Antibody substitutions against a HicA family toxin

A phenylalanine near the C-terminal end of the target sat between the two chains of the starting antibody Fv, touching loops from both. The target was a bacterial HicA family toxin from a type II toxin-antitoxin system. All structures and binding effects here came from a prediction model, so treat them as plausible estimates rather than measurements.

Target sequence: MVPNTKHGLKKLETLAKELGYTVRYEKGNFQSGYCLVESRKVAIINKFFDTEARVTCLLDILSQYRTPEAEPQLSPPSEKLWEKLKPFLGIRDPEEE

Starting Fv: VH: QVQLQESGPGLVKPSETLSLTCTVSGFSVSDYNNHWVRQAPGKGLEWLGVIEKNGEKDYNTPFTSRLTISVDTSKNQFSLKLSSVTAADTAVYYCARAGQRALDHWGQGTLVTVSS VL: EIVLTQSPDFQSVTPKEKVTITCRASQSVLLGLHWYQQKPDQSPKLLIKHANTLESGIPSRFSGSGSGTDFTLTINSLEAEDAATYYCQQLLFAPATFGQGTKLEIK

Co-folded model of the target and the binder:
């Protein structure tokens, strides 16, 4: 299951970075707790959030991921985590019949 | 063809250890995440814990000091041990398999009564 | 931990009517919400996985919708065999949690 721990958060941050996101923790009054600049893949998360809230924000950001034509190569740990998450995020692999 | 079946004593004395085994068929216990869930008479479902195919375990918070989930791949079984039981542990105990991280197959359940 | 609150707790319904059951999560669970049916003296049975995906072998009168914190199970034309208790569950975050259940009875 997805851990709500500092270690799990670090794995999610690494995955997001490998998918092309820049993740920053900054002071801000965001309605969703974060701001996503999609064109530049910049995600700004409220720096006062605890580990659980940061994990939730990262998962919500990742649920908005759009697979590019040139897919990034993920490290083995990140690829494992990404495949675990896809069913919960509603992300489908591009498949042909 | 996918089947799970709980087995173990139906009566356990207070302060003793409740021990159950789930025997599975139609799949390998090592290929799926395997869960225990219980239901007290007339009450709702309560998740107890999981043993994941990678060997990782998660237990529900009230049970972290009393609960052990284990797997025996050679027998295609996984097991539950709950120590120091009280009457509050009287319930039907279910084993279940997670497919695509949903509990897609369940055992028939076994009633365990904690009584003197 | 994530609390799932179902509504209603109990409903008495007439056959062929539409039934709606809701589940609200205390934190977002994304699409990681599942629905189970439990008939008296039987094991729970998976109906809907990942909020909106119908499990194989489940009648099409069942459907699910929602994401994040608010989810709905719908039975479009209730049949007598649908008298049961229904549970939502999140299995994304440890500990996994169930809703308190919704009991449907036939009038």
């Amino acid at each position: 299951m997805v851990p709500n721990t500092k270690h799990g958060l670090k794995k999610l941050e690494t995955l997001a970075k490998e998918l092309g996101y820049t993740v920053r923790y900054e002071k801000g009054n965001f309605q969703s707790g974060y701001c996503l600049v999609e064109s530049r893949k910049v995600a700004i998360i409220n720096k006062f959030f605890d580990t659980e809230a940061r994990v939730t924000c990262l998962l919500d950001i990742l649920s908005q991921y759009r697979t590019p034509e040139a897919e990034p190569q993920l490290s083995p740990p990140s690829e494992k985590l990404w495949e675990k998450l896809k069913p919960f995020l509603g992300i489908r692999d591009p498949e042909e019949e | 063809q996918v089947q799970l079946q709980e087995s173990g004593p139906g009566l356990v004395k207070p302060s003793e250890t409740l021990s159950l085994t789930c025997t599975v068929s139609g799949f390998s216990v090592s290929d799926y995440n395997n869960h225990w869930v219980r239901q007290a008479p007339g009450k709702g479902l309560e998740w107890l814990g999981v043993i994941e195919k990678n060997g990782e375990k998660d237990y529900n918070t009230p049970f972290t000091s009393r609960l052990t989930i284990s797997v025996d791949t050679s027998k295609n079984q996984f097991s539950l041990k709950l120590s120091s039981v009280t009457a509050a542990d009287t319930a039907v105990y279910y084993c279940a398999r997670a497919g695509q991280r949903a509990l897609d197959h369940w055992g028939q359940g076994t009633l365990v009564t904690v009584s003197s | 931990e994530i609390v799932l609150t179902q509504s209603p707790d109990f409903q008495s319904v007439t056959p062929k009517e539409k039934v709606t059951i809701t589940c609200r999560a205390s934190q977002s669970v994304l699409l990681g919400l599942h629905w189970y049916q439990q008939k008296p003296d039987q094991s729970p049975k998976l109906l809907i996985k990942h909020a909106n995906t119908l499990e194989s072998g489940i009648p099409s009168r069942f459907s699910g919708s929602g994401s994040g914190t608010d989810f709905t199970l719908t039975i479009n034309s209730l049949e007598a065999e649908d008298a049961a208790t229904y549970y939502c569950q999140q299995l994304l975050f440890a500990p996994a949690t169930f809703g308190q259940g919704t009991k449907l009875e036939i009038k």

Numbering is sequential along each chain. That phenylalanine, target F88, met heavy-chain R101 and light-chain L31 and L92. The light chain also covered target L59 and L89, and both chains held the target's N-terminus. Each design was compared with the baseline, meaning the best design up to that point.

The first design was light-chain L30F + A96S. L30, in CDR-L1, had rested against target L59 and L89, while A96, in CDR-L3, had only grazed target M1. The predicted binding verdict was an improvement, and the pair entered the baseline. F30 kept both leucines and reached target D60, S96 stayed marginal, and heavy-chain E56 gained a salt bridge to target K11. The larger ring plausibly covered the hydrophobic patch better, though neither substitution was tested alone.

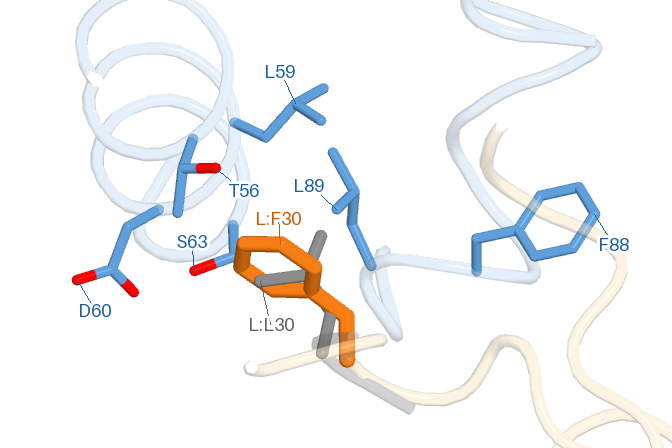
Light-chain L30F, with the old side chain gray, the new one orange, and target residues including L59, D60 and L89 blue. Each close-up shows one of several predicted models, with close polar atoms joined by dashes; the text counts only contacts that most of the models share.

Next came heavy-chain R101S + light-chain F93Y. R101, in CDR-H3, had lain against target K84 and F88, and F93, in CDR-L3, against target V2, N4 and L59. The computed binding call was no real change, so the baseline stood. S101 retained only F88, while Y93 touched V2 and L59. Opposing effects could have been hidden within the pair.

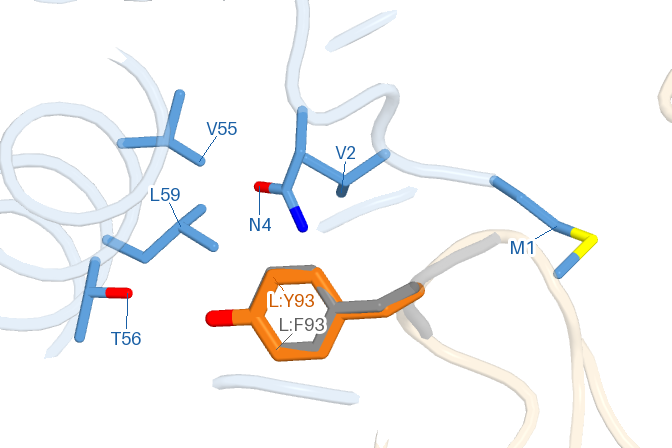
Light-chain F93Y beside target V2, N4 and L59.

Light-chain F93Y was then tried alone, adding a hydroxyl to the ring that met target V2, N4 and L59. In a word, the prediction was worse. Y93 kept all those neighbors, although the bridge from heavy-chain E56 to target K11 disappeared. The hydroxyl may have been costly to bury, and heavy-chain R101S may have offset that cost in the previous design.

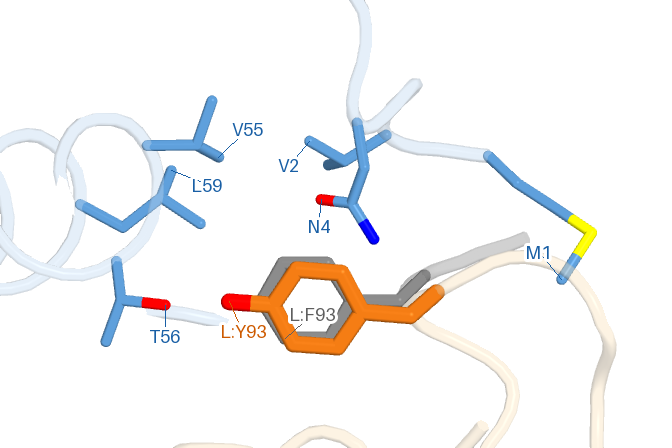
Light-chain F93Y among target V2, N4, V55 and L59.

Heavy-chain N54D changed a CDR-H2 residue with no consistent target contact. Its modelled effect was to improve binding, and it was carried forward. D54 lay against target K80 and formed a salt bridge with it. Aspartate is nearly the same shape as asparagine, so the new negative charge was the likely cause.

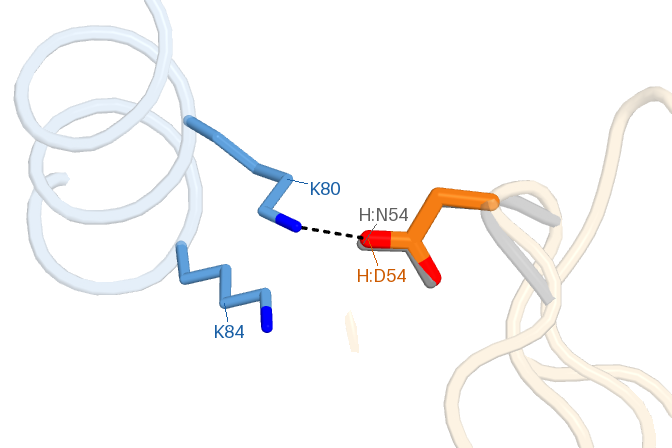
Heavy-chain N54D near target K80 and K84, with the old binder laid onto the new pose.

Light-chain F30N + S96T replaced the ring on target L59, D60 and L89, along with the serine that brushed target M1. With this pair, engagement was expected to be severely impaired. The model could not place the antibody reliably, leaving no new contacts to read. I suspected the loss of hydrophobic cover at position 30, but the threonine could have contributed.

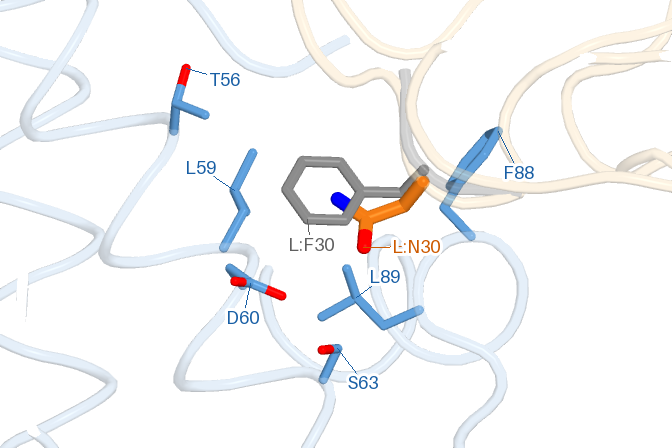
Light-chain F30N beside target L59, D60 and L89.

Light-chain G32Y put a ring on a CDR-L1 glycine that had made only glancing contact with target F88. By the model's reckoning, this was a far weaker binder than the baseline. No trustworthy arrangement of the complex emerged. There was probably no room for a large side chain, or the loop needed glycine's backbone freedom.

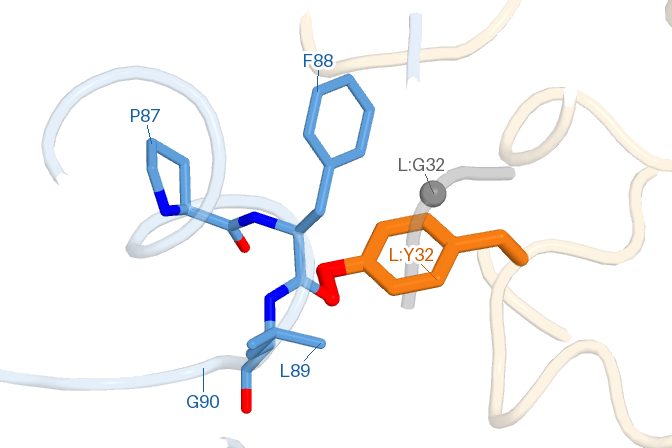
Light-chain G32Y near target P87, F88, L89 and G90.

Light-chain G32F placed phenylalanine at the same spot on the edge of target F88. The predicted verdict was much poorer binding, again without a dependable pose. Since omitting the hydroxyl rescued nothing, bulk or the loss of glycine seemed the better explanation for both designs.

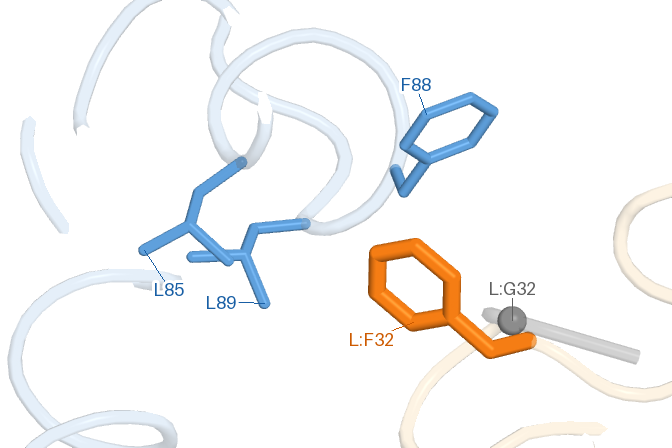
Light-chain G32F near target L85, F88 and L89.

Heavy-chain D58F + light-chain S96F changed residues in CDR-H2 and CDR-L3 that had scarcely reached target M1. The computed call was a loss. Both rings now pressed on M1, as did heavy-chain R101, but heavy-chain W47 and light-chain L91 lost it. Light-chain A94 also lost its backbone hydrogen bond to target V2. Together, the rings apparently pushed the N-terminus out of its seat.

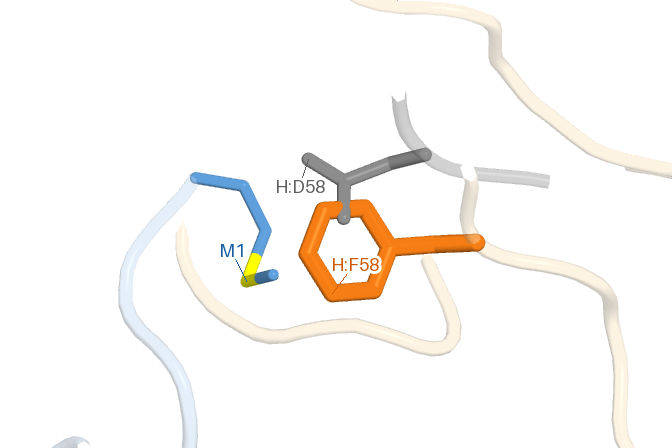
Heavy-chain D58F beside target M1.

Light-chain A94M lengthened the CDR-L3 residue that touched target M1 and shared a backbone hydrogen bond with target V2. My one-word summary of the prediction was worse. M94 still touched M1, but the V2 bond vanished, as did the hydrogen bond from heavy-chain E52 to the M1 backbone and the contact of light-chain F93 with V2. Extra bulk again seemed to disturb the N-terminus.

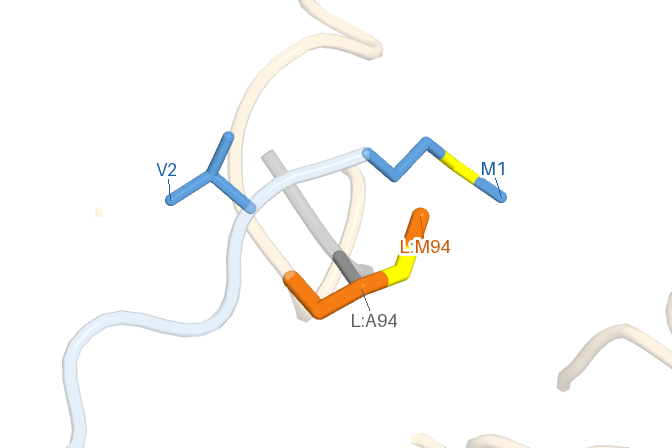
Light-chain A94M beside target M1 and V2.

Heavy-chain Q100K altered a CDR-H3 residue that had no lasting hold on the target. Relative to the baseline, it improved predicted binding and was kept. K100 made no stable contact either, so the contacts did not explain the gain.

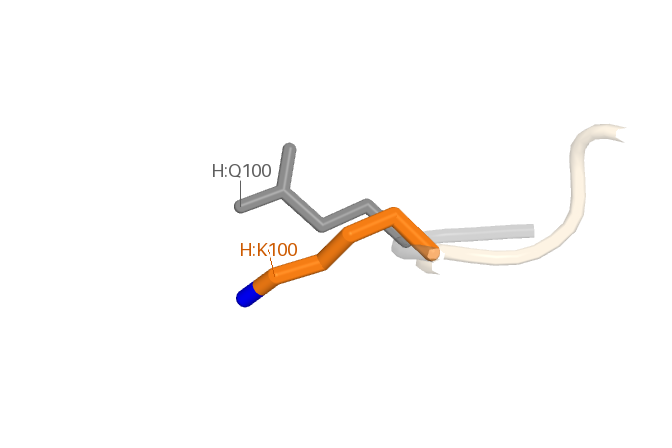
Heavy-chain Q100K, with no target residue close enough to draw.

Heavy-chain D54W replaced the aspartate paired with target K80. With tryptophan there, the model expected engagement to be impaired. W54 still leaned on K80 but could not form the salt bridge, which suggested that charge mattered more here than contact area.

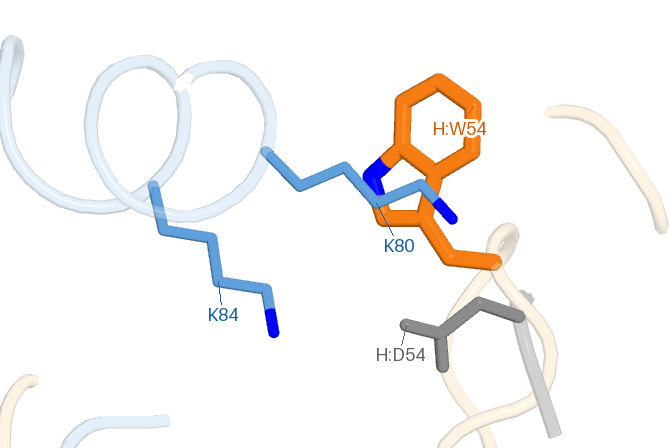
Heavy-chain D54W near target K80 and K84.

Light-chain F30R put a positive charge where the ring had covered target L59, D60 and L89. The model judged it a much weaker binder than the baseline. R30 formed a salt bridge with target D60, hydrogen-bonded to target S63 and kept L89, but it left L59. The new polar contacts apparently could not repay the lost hydrophobic packing.

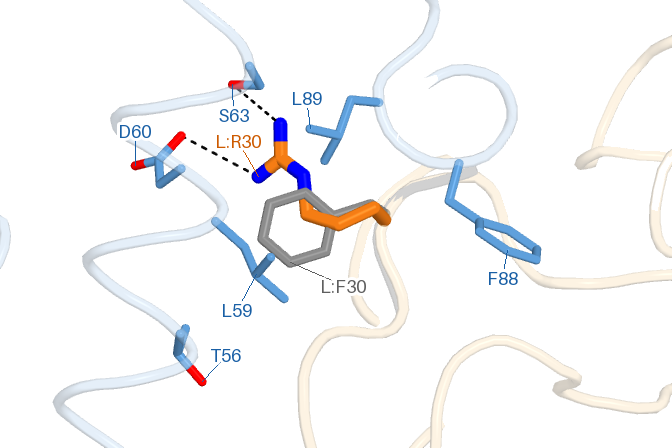
Light-chain F30R among target L59, D60, S63 and L89.

Light-chain F93N swapped in a small amide for the ring, which in this baseline touched target V2, N4, V55 and L59. The computed verdict was sharply worsened binding. No reliable complex was obtained, but asparagine was presumably too small and polar for that mostly hydrophobic pocket.

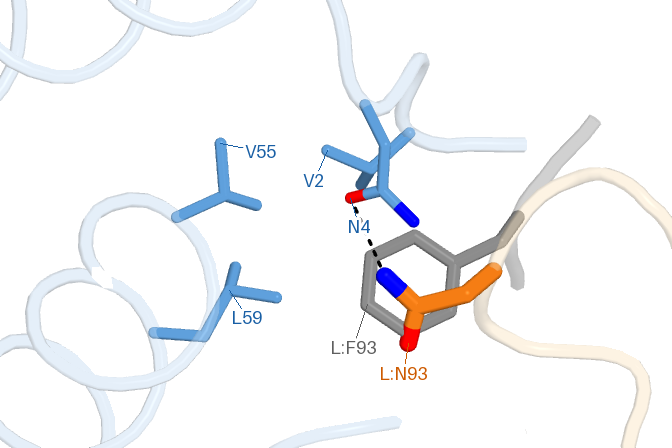
Light-chain F93N among target V2, N4, V55 and L59.

Light-chain F93V offered the same pocket a short, branched hydrophobic side chain. The predicted binding call was a large loss. V93 reached only target N4. Contacts shifted elsewhere too, with light-chain H50 leaving target P87 and heavy-chain E56 losing a bridge to target K84. The pocket seemed to need the ring's reach as well as its hydrophobicity.

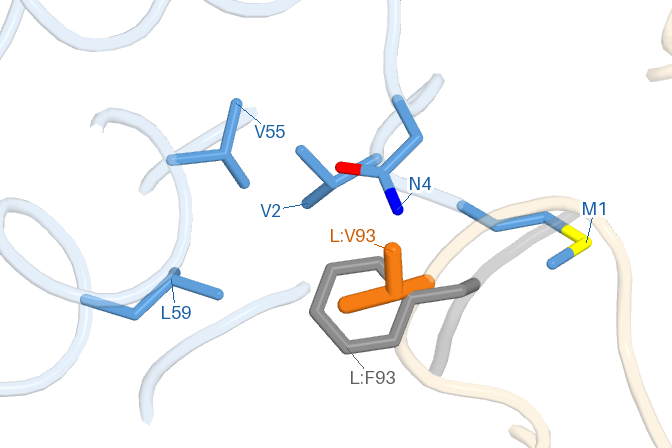
Light-chain F93V near target M1, V2, N4, V55 and L59.

Heavy-chain D54E + light-chain L31F changed the partner of target K80 and a CDR-L1 leucine that held target F88 through packing and a backbone hydrogen bond. Put briefly, the prediction was far worse. E54 bridged to target K84 instead, while heavy-chain E56 lost its bridge to that lysine and R101 its packing there. F31 kept its F88 contacts and added target L89 and G90. Either the reshuffled charges or the larger ring could have been responsible.

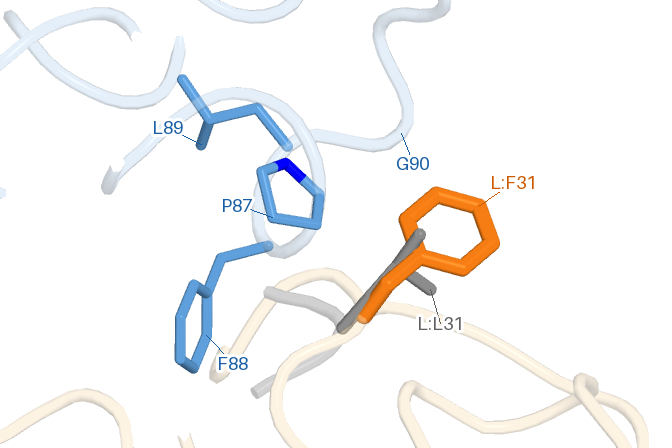
Light-chain L31F beside target P87, F88, L89 and G90.

Heavy-chain A98E introduced an acid at a CDR-H3 position with no regular target contact. Its modelled effect was to improve binding greatly, and it joined the baseline. E98 had no regular contact either, but heavy-chain E52 traded its hydrogen bond to target M1 for a salt bridge with target K80. Light-chain H34 gained target F88, while light-chain L92 stopped packing against target V2. Heavy-chain R101 now hydrogen-bonded to the backbone of target K84, and their positive charges no longer sat close together. The glutamate may have acted indirectly, by repositioning that arginine.

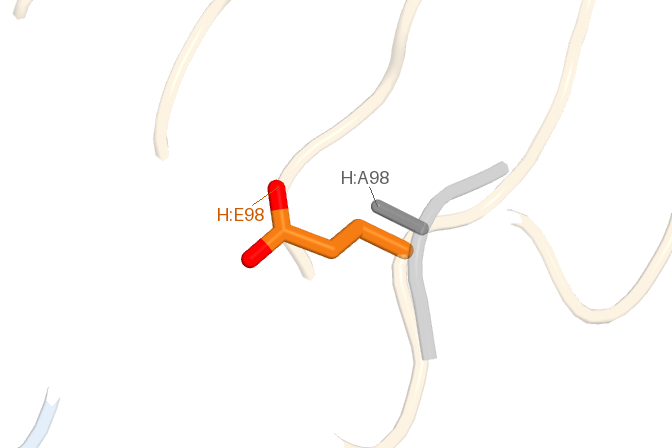
Heavy-chain A98E, with no target residue near enough to show.

Light-chain F93V was tried on this new baseline, where the ring still met target V2, N4, V55 and L59. Engagement was again expected to be badly impaired. V93 kept only N4, and new contacts from light-chain A94 and S96 to target M1 did not compensate. The need for the ring appeared to persist despite the gain elsewhere.

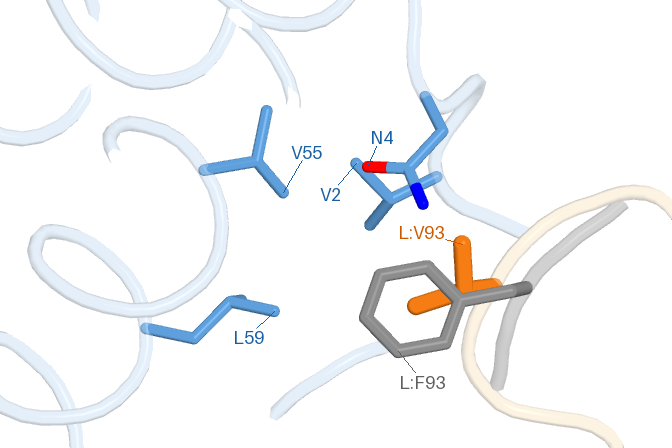
Light-chain F93V among target V2, N4, V55 and L59.

The best design overall combined heavy-chain N54D + A98E + Q100K with light-chain L30F + A96S. It had a confidently modelled interface and was predicted to bind far better than the start.

Final Fv: VH: QVQLQESGPGLVKPSETLSLTCTVSGFSVSDYNNHWVRQAPGKGLEWLGVIEKDGEKDYNTPFTSRLTISVDTSKNQFSLKLSSVTAADTAVYYCAREGKRALDHWGQGTLVTVSS VL: EIVLTQSPDFQSVTPKEKVTITCRASQSVFLGLHWYQQKPDQSPKLLIKHANTLESGIPSRFSGSGSGTDFTLTINSLEAEDAATYYCQQLLFAPSTFGQGTKLEIK

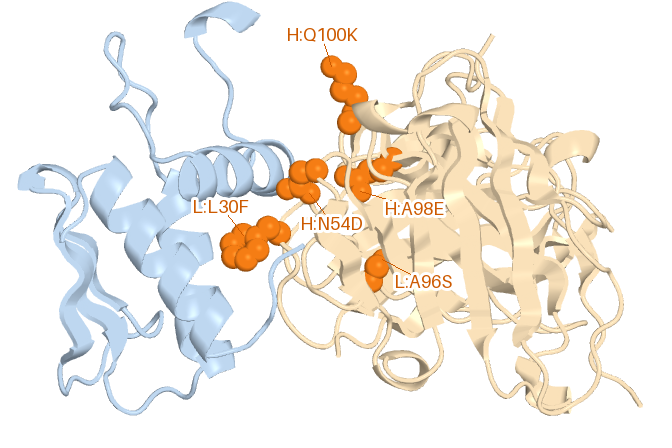
The final complex, with the target pale blue, the binder pale orange, and side chains that differ from the start as orange spheres.

Against this target, the predictions favored hydrophobic cover from the light chain and negative charge from the heavy chain. Phenylalanine was preferred at light-chain 93, against target V2, N4, V55 and L59, and appeared to suit light-chain 30, over target L59 and L89. Target F88 was enclosed by light-chain L31, H34, H50, L91 and L92 with heavy-chain R101. Backbone hydrogen bonds tied light-chain L31 to target F88, and light-chain L92 and A94 to target V2. Heavy-chain E52, D54 and E56 supplied acids for target K80, with E52 also reaching target K84. Heavy-chain E98 and K100 were favored without steady contacts of their own.

The predictions argued against smaller or more polar residues at light-chain 30 and 93, rings in place of light-chain G32, and giving up the charge at heavy-chain 54. They also favored keeping light-chain 94 and 96 small, leaving target M1 room to rest on heavy-chain W47 and light-chain L91.